Scientist: The target is a TIGR04255 family protein from the Terrabacteria group, possibly just one domain of it.

Target sequence: MGRTYTHPPIVEAVCEFRLSPETQWDLAIPGLLYETLRDRFPHRESRLLPELGIEQSQEGIRQEIRTSERILFFAEDRRMFIQVGPRLIAVNCLKPYPTWTQFKPIIAQTWQSLINTVVVKGIDRIGLRYINQINLA

Starting minibinder: EEEETIILTIDIYFDSSGNPYVEVTVRTPDNDVVVIAQLTDNEVSAVFVSDDDGKLVVHIFLNDDGDFEFILDDGDLTFVIQ

Computed backbone of the complex, before any changes:
């Protein structure tokens, strides 16, 4: 039983929803989402962001990295932001991590905004990613 | 004093059938290590061994409150992510 830290070394947390290909997605959707989210996330930007792909097969595990275009909605302090891509929405939190109790309601609000905007036909993946930076001396 | 930085990415995801998986990626200055495991019995453990004789154990489990806990253990360091 080692030492327990009061604050985890999280530099970024991401909750990502990838929707199935059957979900209708068009160019109006990011704007419609923005209208529902802008009270908390007023600043918009477009970026090309890397995306890690992982595939399991009989030959083992394969990784690939590709770029995808995303529209970002930033909160005023720019620590919290929403990512929107084709059939994808994610909630991102940069350090300091606010706790799950604070992060979860934002994820829920974002998901609710999505399902009020898009007829979701299925979900290919739901992910929760924690990126930690650990310094060893 | 010289300091080594490790980037540890813990990715918990559910596929379209609802199967839970955990991906742990450890990035050091010298190499990258990726482990993917299916989460069973509410827990998974992954062991990383670097060429520099380091050993890092990552334990991931679902606690009684329904939150994920991550224990990083290299002998003297343990922390919990909630």
């Amino acid at each position: 039983m080692g030492r327990t830290y009061t604050h985890p070394p999280i530099v970024e947390a991401v909750c990502e929803f990838r929707l199935s290909p059957e979900t209708q997605w068009d160019l109006a959707i990011p704007g419609l989402l923005y209208e529902t989210l802008r009270d908390r996330f007023p600043h918009r930007e477009s970026r090309l962001l890397p995306e890690l792909g992982i595939e399991q097969s009989q030959e083992g595990i394969r990784q690939e990295i590709r770029t995808s275009e995303r529209i970002l909605f930033f909160a005023e302090d720019r620590r919290m932001f929403i990512q929107v891509g084709p059939r994808l929405i994610a909630v991102n939190c940069l350090k300091p991590y606010p706790t799950w109790t604070q992060f979860k309601p934002i994820i829920a609000q974002t998901w609710q905004s999505l399902i009020n905007t898009v007829v979701v036909k299925g979900i290919d993946r739901i992910g929760l990613r924690y990126i930690n930076q650990i310094n060893l001396a | 004093e010289e300091e080594e930085t490790i980037i540890l990415t813990i990715d918990i995801y559910f596929d379209s059938s609802g199967n839970p998986y955990v991906e742990v990626t450890v990035r050091t200055p010298d190499n990258d290590v990726v482990v993917i495991a299916q989460l069973t019995d509410n827990e998974v453990s992954a062991v990383f061994v670097s060429d520099d004789d380091g050993k890092l154990v990552v334990h991931i489990f679902l606690n009684d409150d329904g939150d994920f806990e991550f224990i990083l253990d290299d002998g003297d360091l343990t922390f919990v992510i909630q």

Colleague: All the structures and effects we discuss are model predictions, untested by experiment.

Scientist: What does F70V do to the binder?

Colleague: F70, in the binder's sixth strand, rests against target Y130. The edit is predicted to be advantageous and enters the running best. V70 has no consistent target contact, but binder I12 now meets Y130, so removing the ring may let the neighbors settle better.

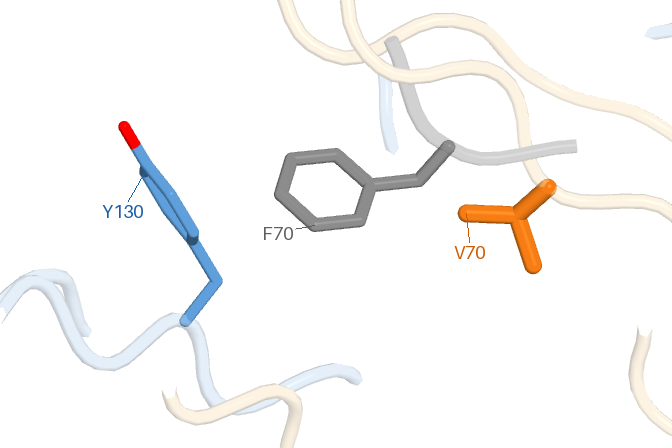
F70V near target Y130, with the old side chain gray, the new one orange and target residues blue. Throughout, dashed lines are the polar contacts of just the one model drawn; a bond that most other predictions lack is treated as absent in the text.

Scientist: And Y13F, in the binder's first strand?

Colleague: Y13 lies against target R125. The calculation shows no real change, so the running best stands. Phenylalanine keeps that contact, suggesting the hydroxyl adds little.

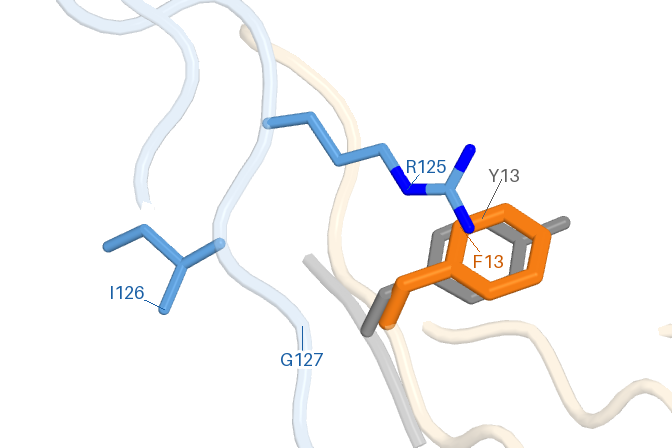
Y13F with target R125, I126 and G127.

Scientist: What about adding a hydroxyl next door, with F14Y?

Colleague: Binder F14 forms a backbone hydrogen bond with target I126. Tyrosine is predicted to be tolerated, without displacing the running best. The bond persists, as one might expect of a main-chain interaction.

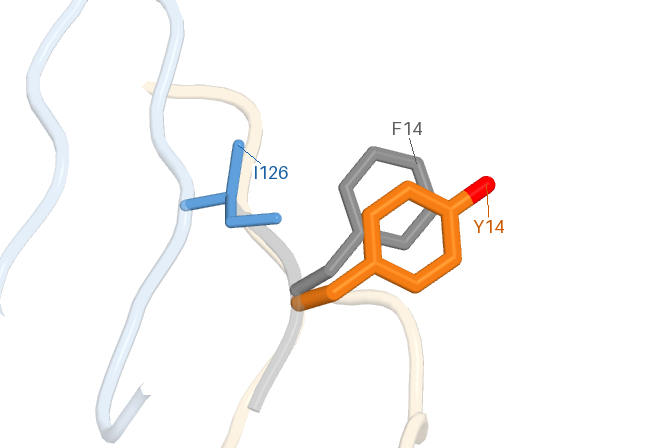
F14Y beside target I126.

Scientist: How does T78N fare in the binder's seventh strand?

Colleague: T78 pairs with the backbone of target R3 and Y5 and also hydrogen-bonds to target T4. Predicted binding is about the same, and threonine stays. Asparagine keeps the pairing but loses the T4 bond, which therefore looks dispensable.

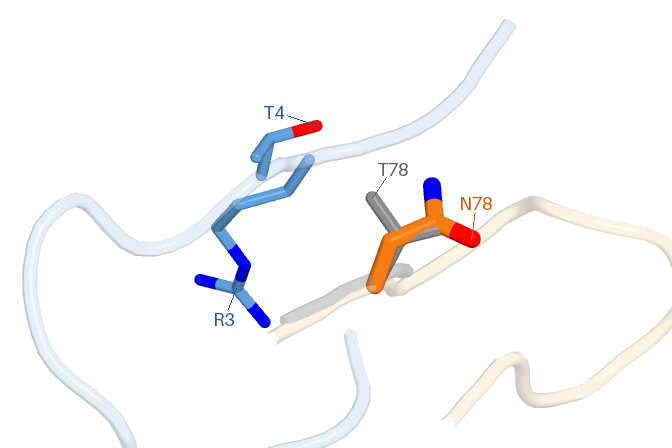
T78N with target R3 and T4.

Scientist: Suppose that strand takes T78K+F79N.

Colleague: T78 makes those same bonds, while binder F79 nestles among target Y5, P8, P9 and N132. This pair is predicted to weaken binding and is dropped. The pose shifts: K78 leans on target R3 without the backbone pairing, N79 only grazes R3 and Y5, and binder D11 loses its salt bridge to target R125. Losing the aromatic ring could be costly, as could putting lysine beside arginine, but the trial cannot separate them.

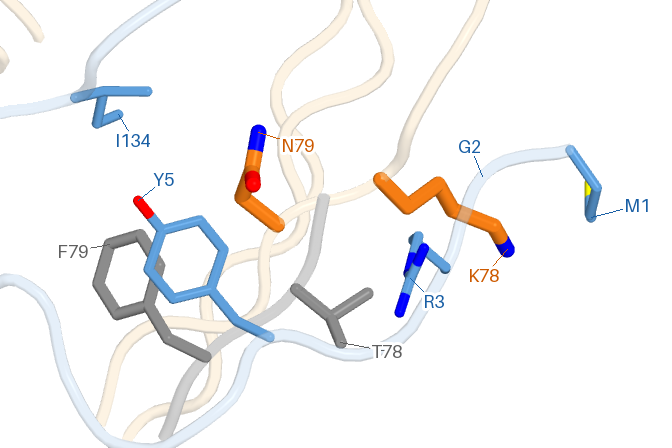
T78K+F79N with target M1, G2, R3, Y5 and I134, the old binder laid onto the new pose.

Scientist: What happens with E4D, early in the binder's first strand?

Colleague: E4 makes a backbone hydrogen bond to target L136. The calculation is indifferent, and the edit is not kept. Aspartate preserves the bond and touches target A137, while binder E3 loses that contact, perhaps an even trade.

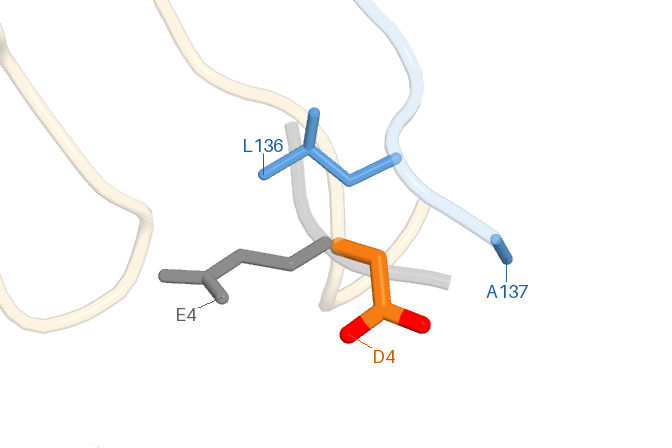
E4D beside target L136 and A137.

Scientist: Further along that strand, what about L8T?

Colleague: Binder L8 hydrogen-bonds through its backbone to target N132 and sets its side chain against target I134. With threonine, the design is far less likely to bind, by the model, and leucine stays. No reliable pose emerges, so I can only infer that a shorter, more polar side chain covers I134 poorly.

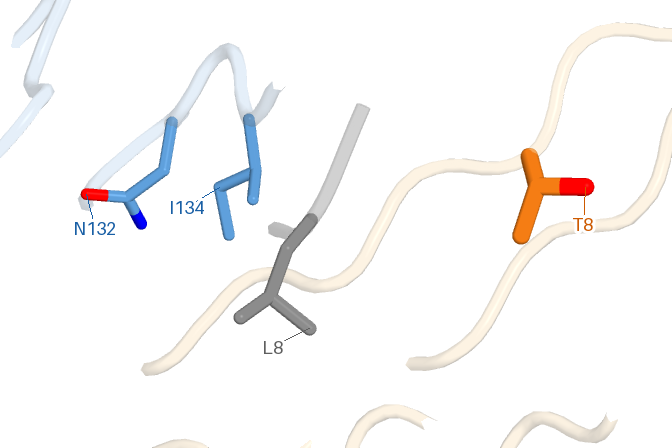
L8T with target N132 and I134, the variant laid onto the earlier design's pose.

Scientist: And L8A?

Colleague: It replaces the same leucine, beside target N132 and I134. Alanine is predicted to be damaging and is discarded. Its placement is uncertain too, but a methyl group is probably too small to supply leucine's packing.

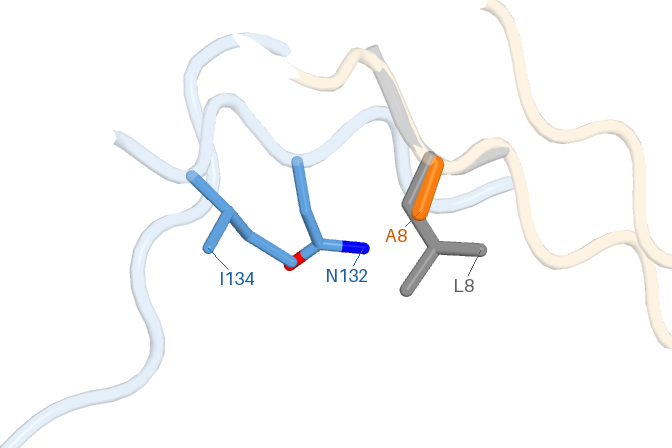
L8A near target N132 and I134.

Scientist: Then how about a larger side chain, L8F?

Colleague: Again we start from leucine's contacts with target N132 and I134. The calculation disfavors phenylalanine, so the running best holds. The model cannot dock this variant convincingly either. Hydrophobicity alone seems insufficient, and leucine's size and shape may matter as well.

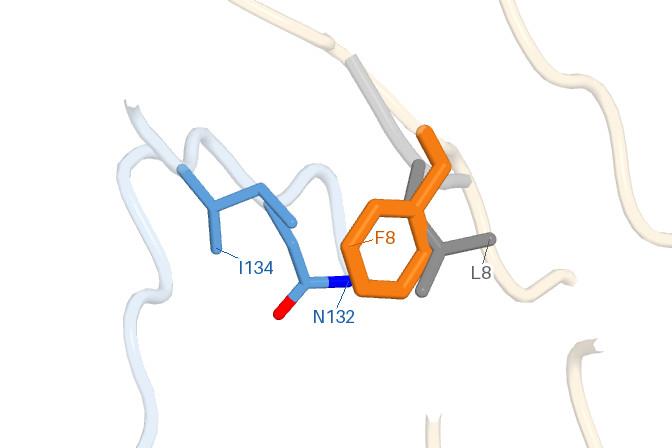
L8F near target N132 and I134.

Scientist: Back at binder position 4, what does E4P do?

Colleague: Glutamate there has its backbone bond to target L136. Proline is predicted to be tolerated, with no gain to carry forward. It keeps the bond and rests against L136. Since proline has no amide hydrogen, the bond presumably uses the binder's carbonyl.

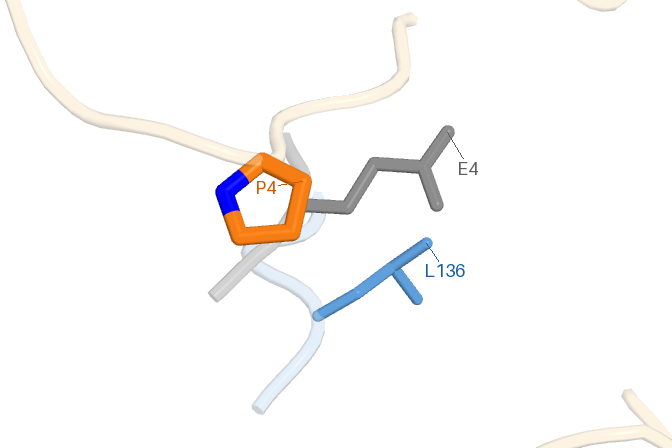
E4P beside target L136.

Scientist: What about L77E+T78I in the binder's seventh strand?

Colleague: L77 lies against target R3 and Y5, and T78 bonds to target R3, T4 and Y5. Together the edits are predicted to strengthen binding, and both join the running best. E77 only brushes target R3 and T6, while I78 leans on R3 and pairs with the T6 backbone. Elsewhere, binder L56 reaches target I134, and binder D67 hydrogen-bonds to target W100. The rearranged pairing may seat the binder better, though neither edit can take the credit alone.

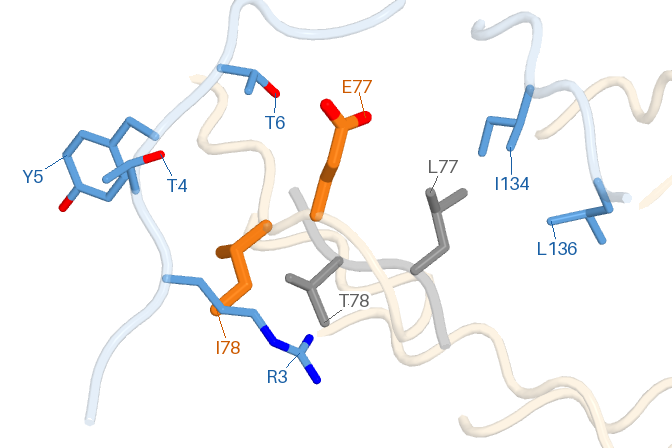
L77E+T78I with target R3, T4, Y5, T6, I134 and L136.

Scientist: On that new background, how does L8K do?

Colleague: Binder L8 still bonds to target N132 and contacts target I134. Lysine is predicted to be severely damaging and is rejected. There is no trustworthy pose to inspect, but a charge would plausibly sit badly against I134. All four replacements are consistent with a site that needs a nonpolar side chain of leucine's shape.

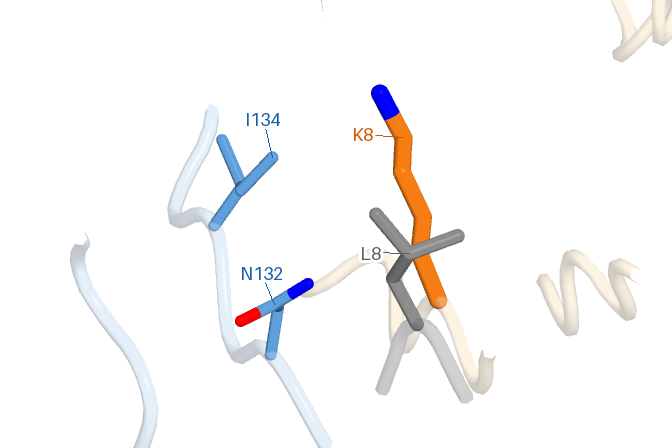
L8K near target N132 and I134.

Scientist: And Q82N, at the binder's C-terminus?

Colleague: Q82 shares a backbone hydrogen bond with target W100. The model finds little difference, so glutamine remains. Asparagine makes the same bond, which probably explains why shortening the side chain hardly matters.

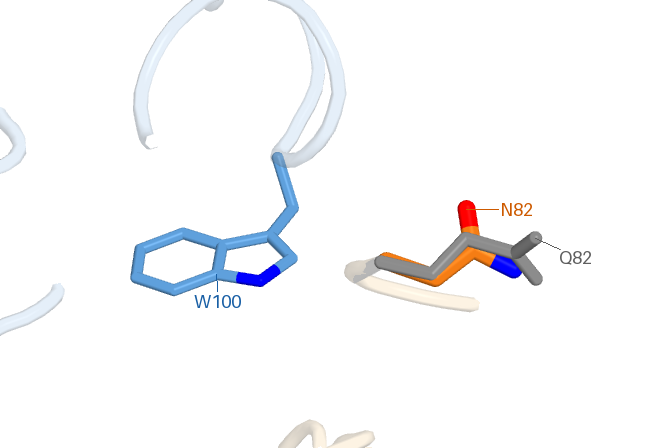
Q82N beside target W100.

Scientist: What does I6V do in the binder's first strand?

Colleague: I6 pairs with the backbone of target I134 and touches both I134 and L136. The edit is predicted to be neutral and is not adopted. Valine gives up the packing against I134 but retains the backbone bond and the L136 contact, which apparently suffice.

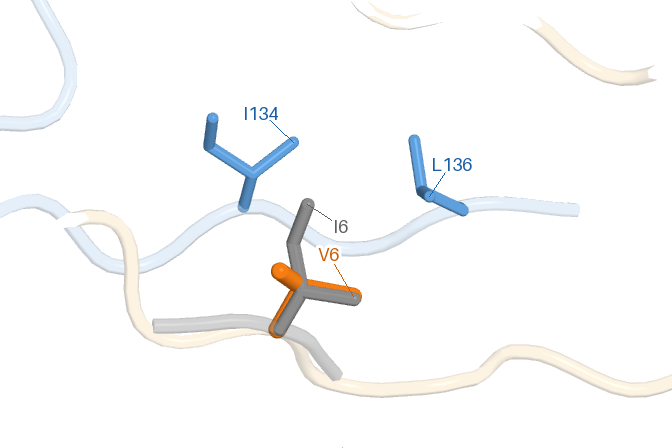
I6V with target I134 and L136.

Scientist: How about L72V in the binder's sixth strand?

Colleague: L72 sits against target P9. Valine is favored by the calculation, and the running best takes it on. V72 only skims target I134, but binder F79 now contacts I134 as binder L56 lets go. The smaller residue may make room for that ring.

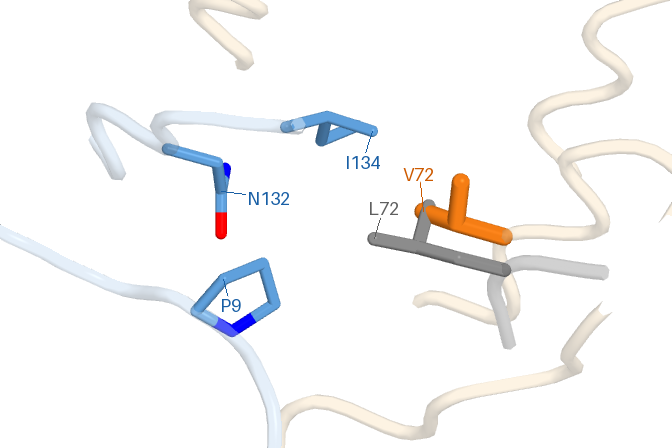
L72V with target P9, N132 and I134.

Scientist: And a similar trim at binder position 10, I10V?

Colleague: I10, in the first strand, pairs with the backbone of target Y130. This variant is less likely to bind, by the model, so isoleucine stays. The backbone bond survives, but binder F79 loses target I134 and touches target T6. The missing methyl may loosen the surrounding packing, although position 10's own contacts don't explain the result.

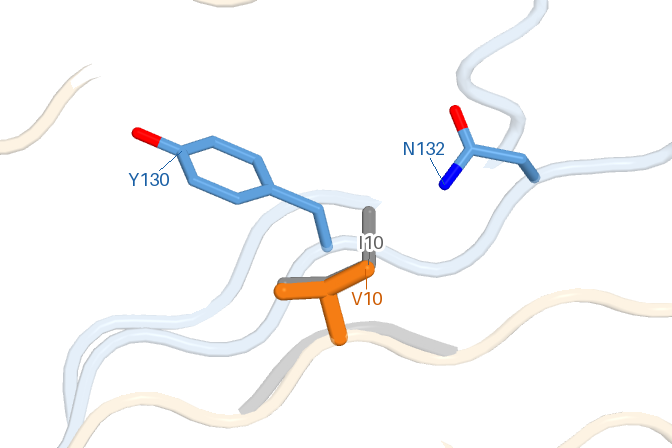
I10V with target Y130 and N132.

Scientist: What about D74T, in a binder loop?

Colleague: D74 lies against target L136. Threonine is predicted to strengthen binding and is carried forward. T74 contacts target I134 instead. An uncharged side chain with a methyl group probably suits this nonpolar patch better than a carboxylate does.

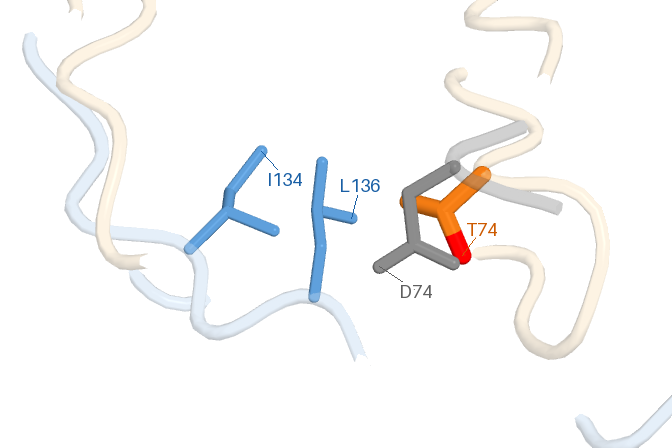
D74T with target I134 and L136.

Scientist: How does the binder take I7S+D73E?

Colleague: I7, in the first strand, rests on target Q133, and D73, in the sixth, forms a salt bridge with target R3. The calculation strongly disfavors the pair, and neither is kept. S7 makes only glancing contact with target I131 and N132, E73 has no stable target partner, and binder F79 loses N132. Lost packing, the lost salt bridge or both could be responsible.

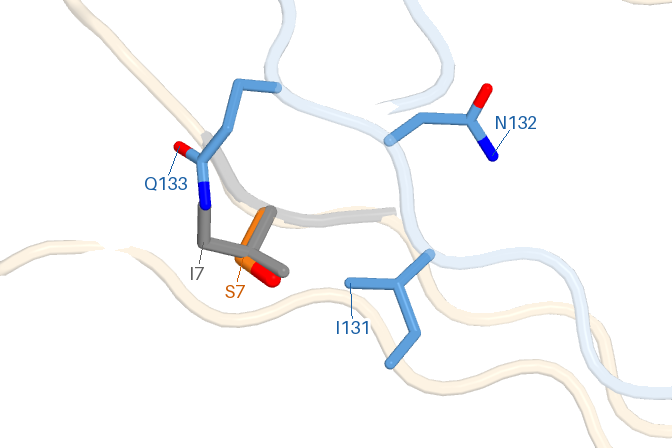
I7S with target I131, N132 and Q133.

Scientist: What does Y13F do on the current running best?

Colleague: Binder Y13 still lies against target R125. Phenylalanine is again predicted to be tolerated, with no advantage, so tyrosine stays. The contact persists, suggesting once more that the ring is enough.

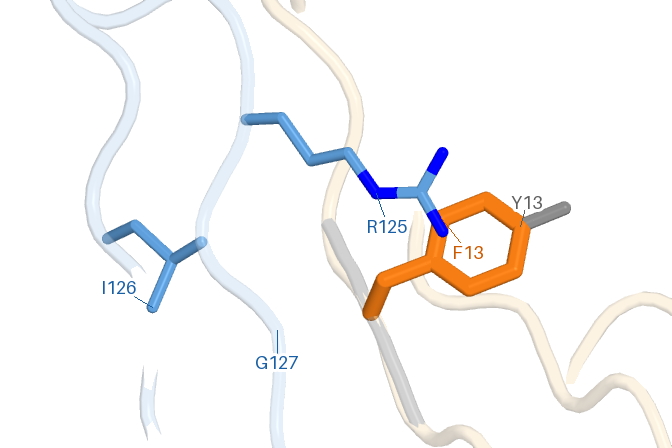
Y13F with target R125, I126 and G127.

Scientist: Which design is best overall?

Colleague: The one carrying F70V+L72V+D74T+L77E+T78I. It is far more likely to bind than the start, by the model, and its interface is predicted with confidence.

Its sequence: EEEETIILTIDIYFDSSGNPYVEVTVRTPDNDVVVIAQLTDNEVSAVFVSDDDGKLVVHIFLNDDGDFEVIVDTGDEIFVIQ

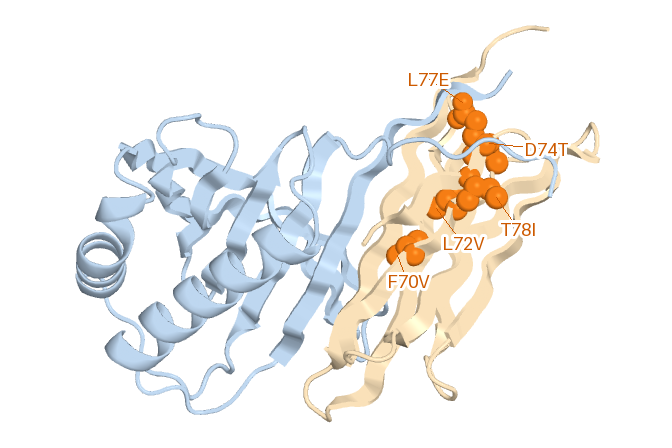
The final complex, with the target pale blue, the binder pale orange and side chains that differ from the start as orange spheres.

Scientist: So what does this target want from a binder?

Colleague: The predictions favor a strand paired along target I126 to L136, through the backbone of binder positions 4, 6, 8, 10, 12 and 14. They favor leucine at binder position 8, against target I134, and isoleucine over valine at 10. Binder D11 forms salt bridges with target R125 and R129, and either ring tried at 13 serves against R125. Positions 4, 6, 14 and 82 accept the replacements tried.

On the binder's other contacting strands, the favored design pairs I78 with the backbone of target T4 and T6, with E77 alongside, and sets hydrophobic F79 and I81 around target P8, P9, I10 and Y130. Binder D67 meets target W100 and K104, and binder D73 meets target R3. The calculations prefer compact valines at binder positions 70 and 72, and threonine over aspartate at 74. They argue against smaller, aromatic or charged replacements for L8, and against the combinations T78K+F79N and I7S+D73E, each of which gives up both nonpolar packing and polar bonds.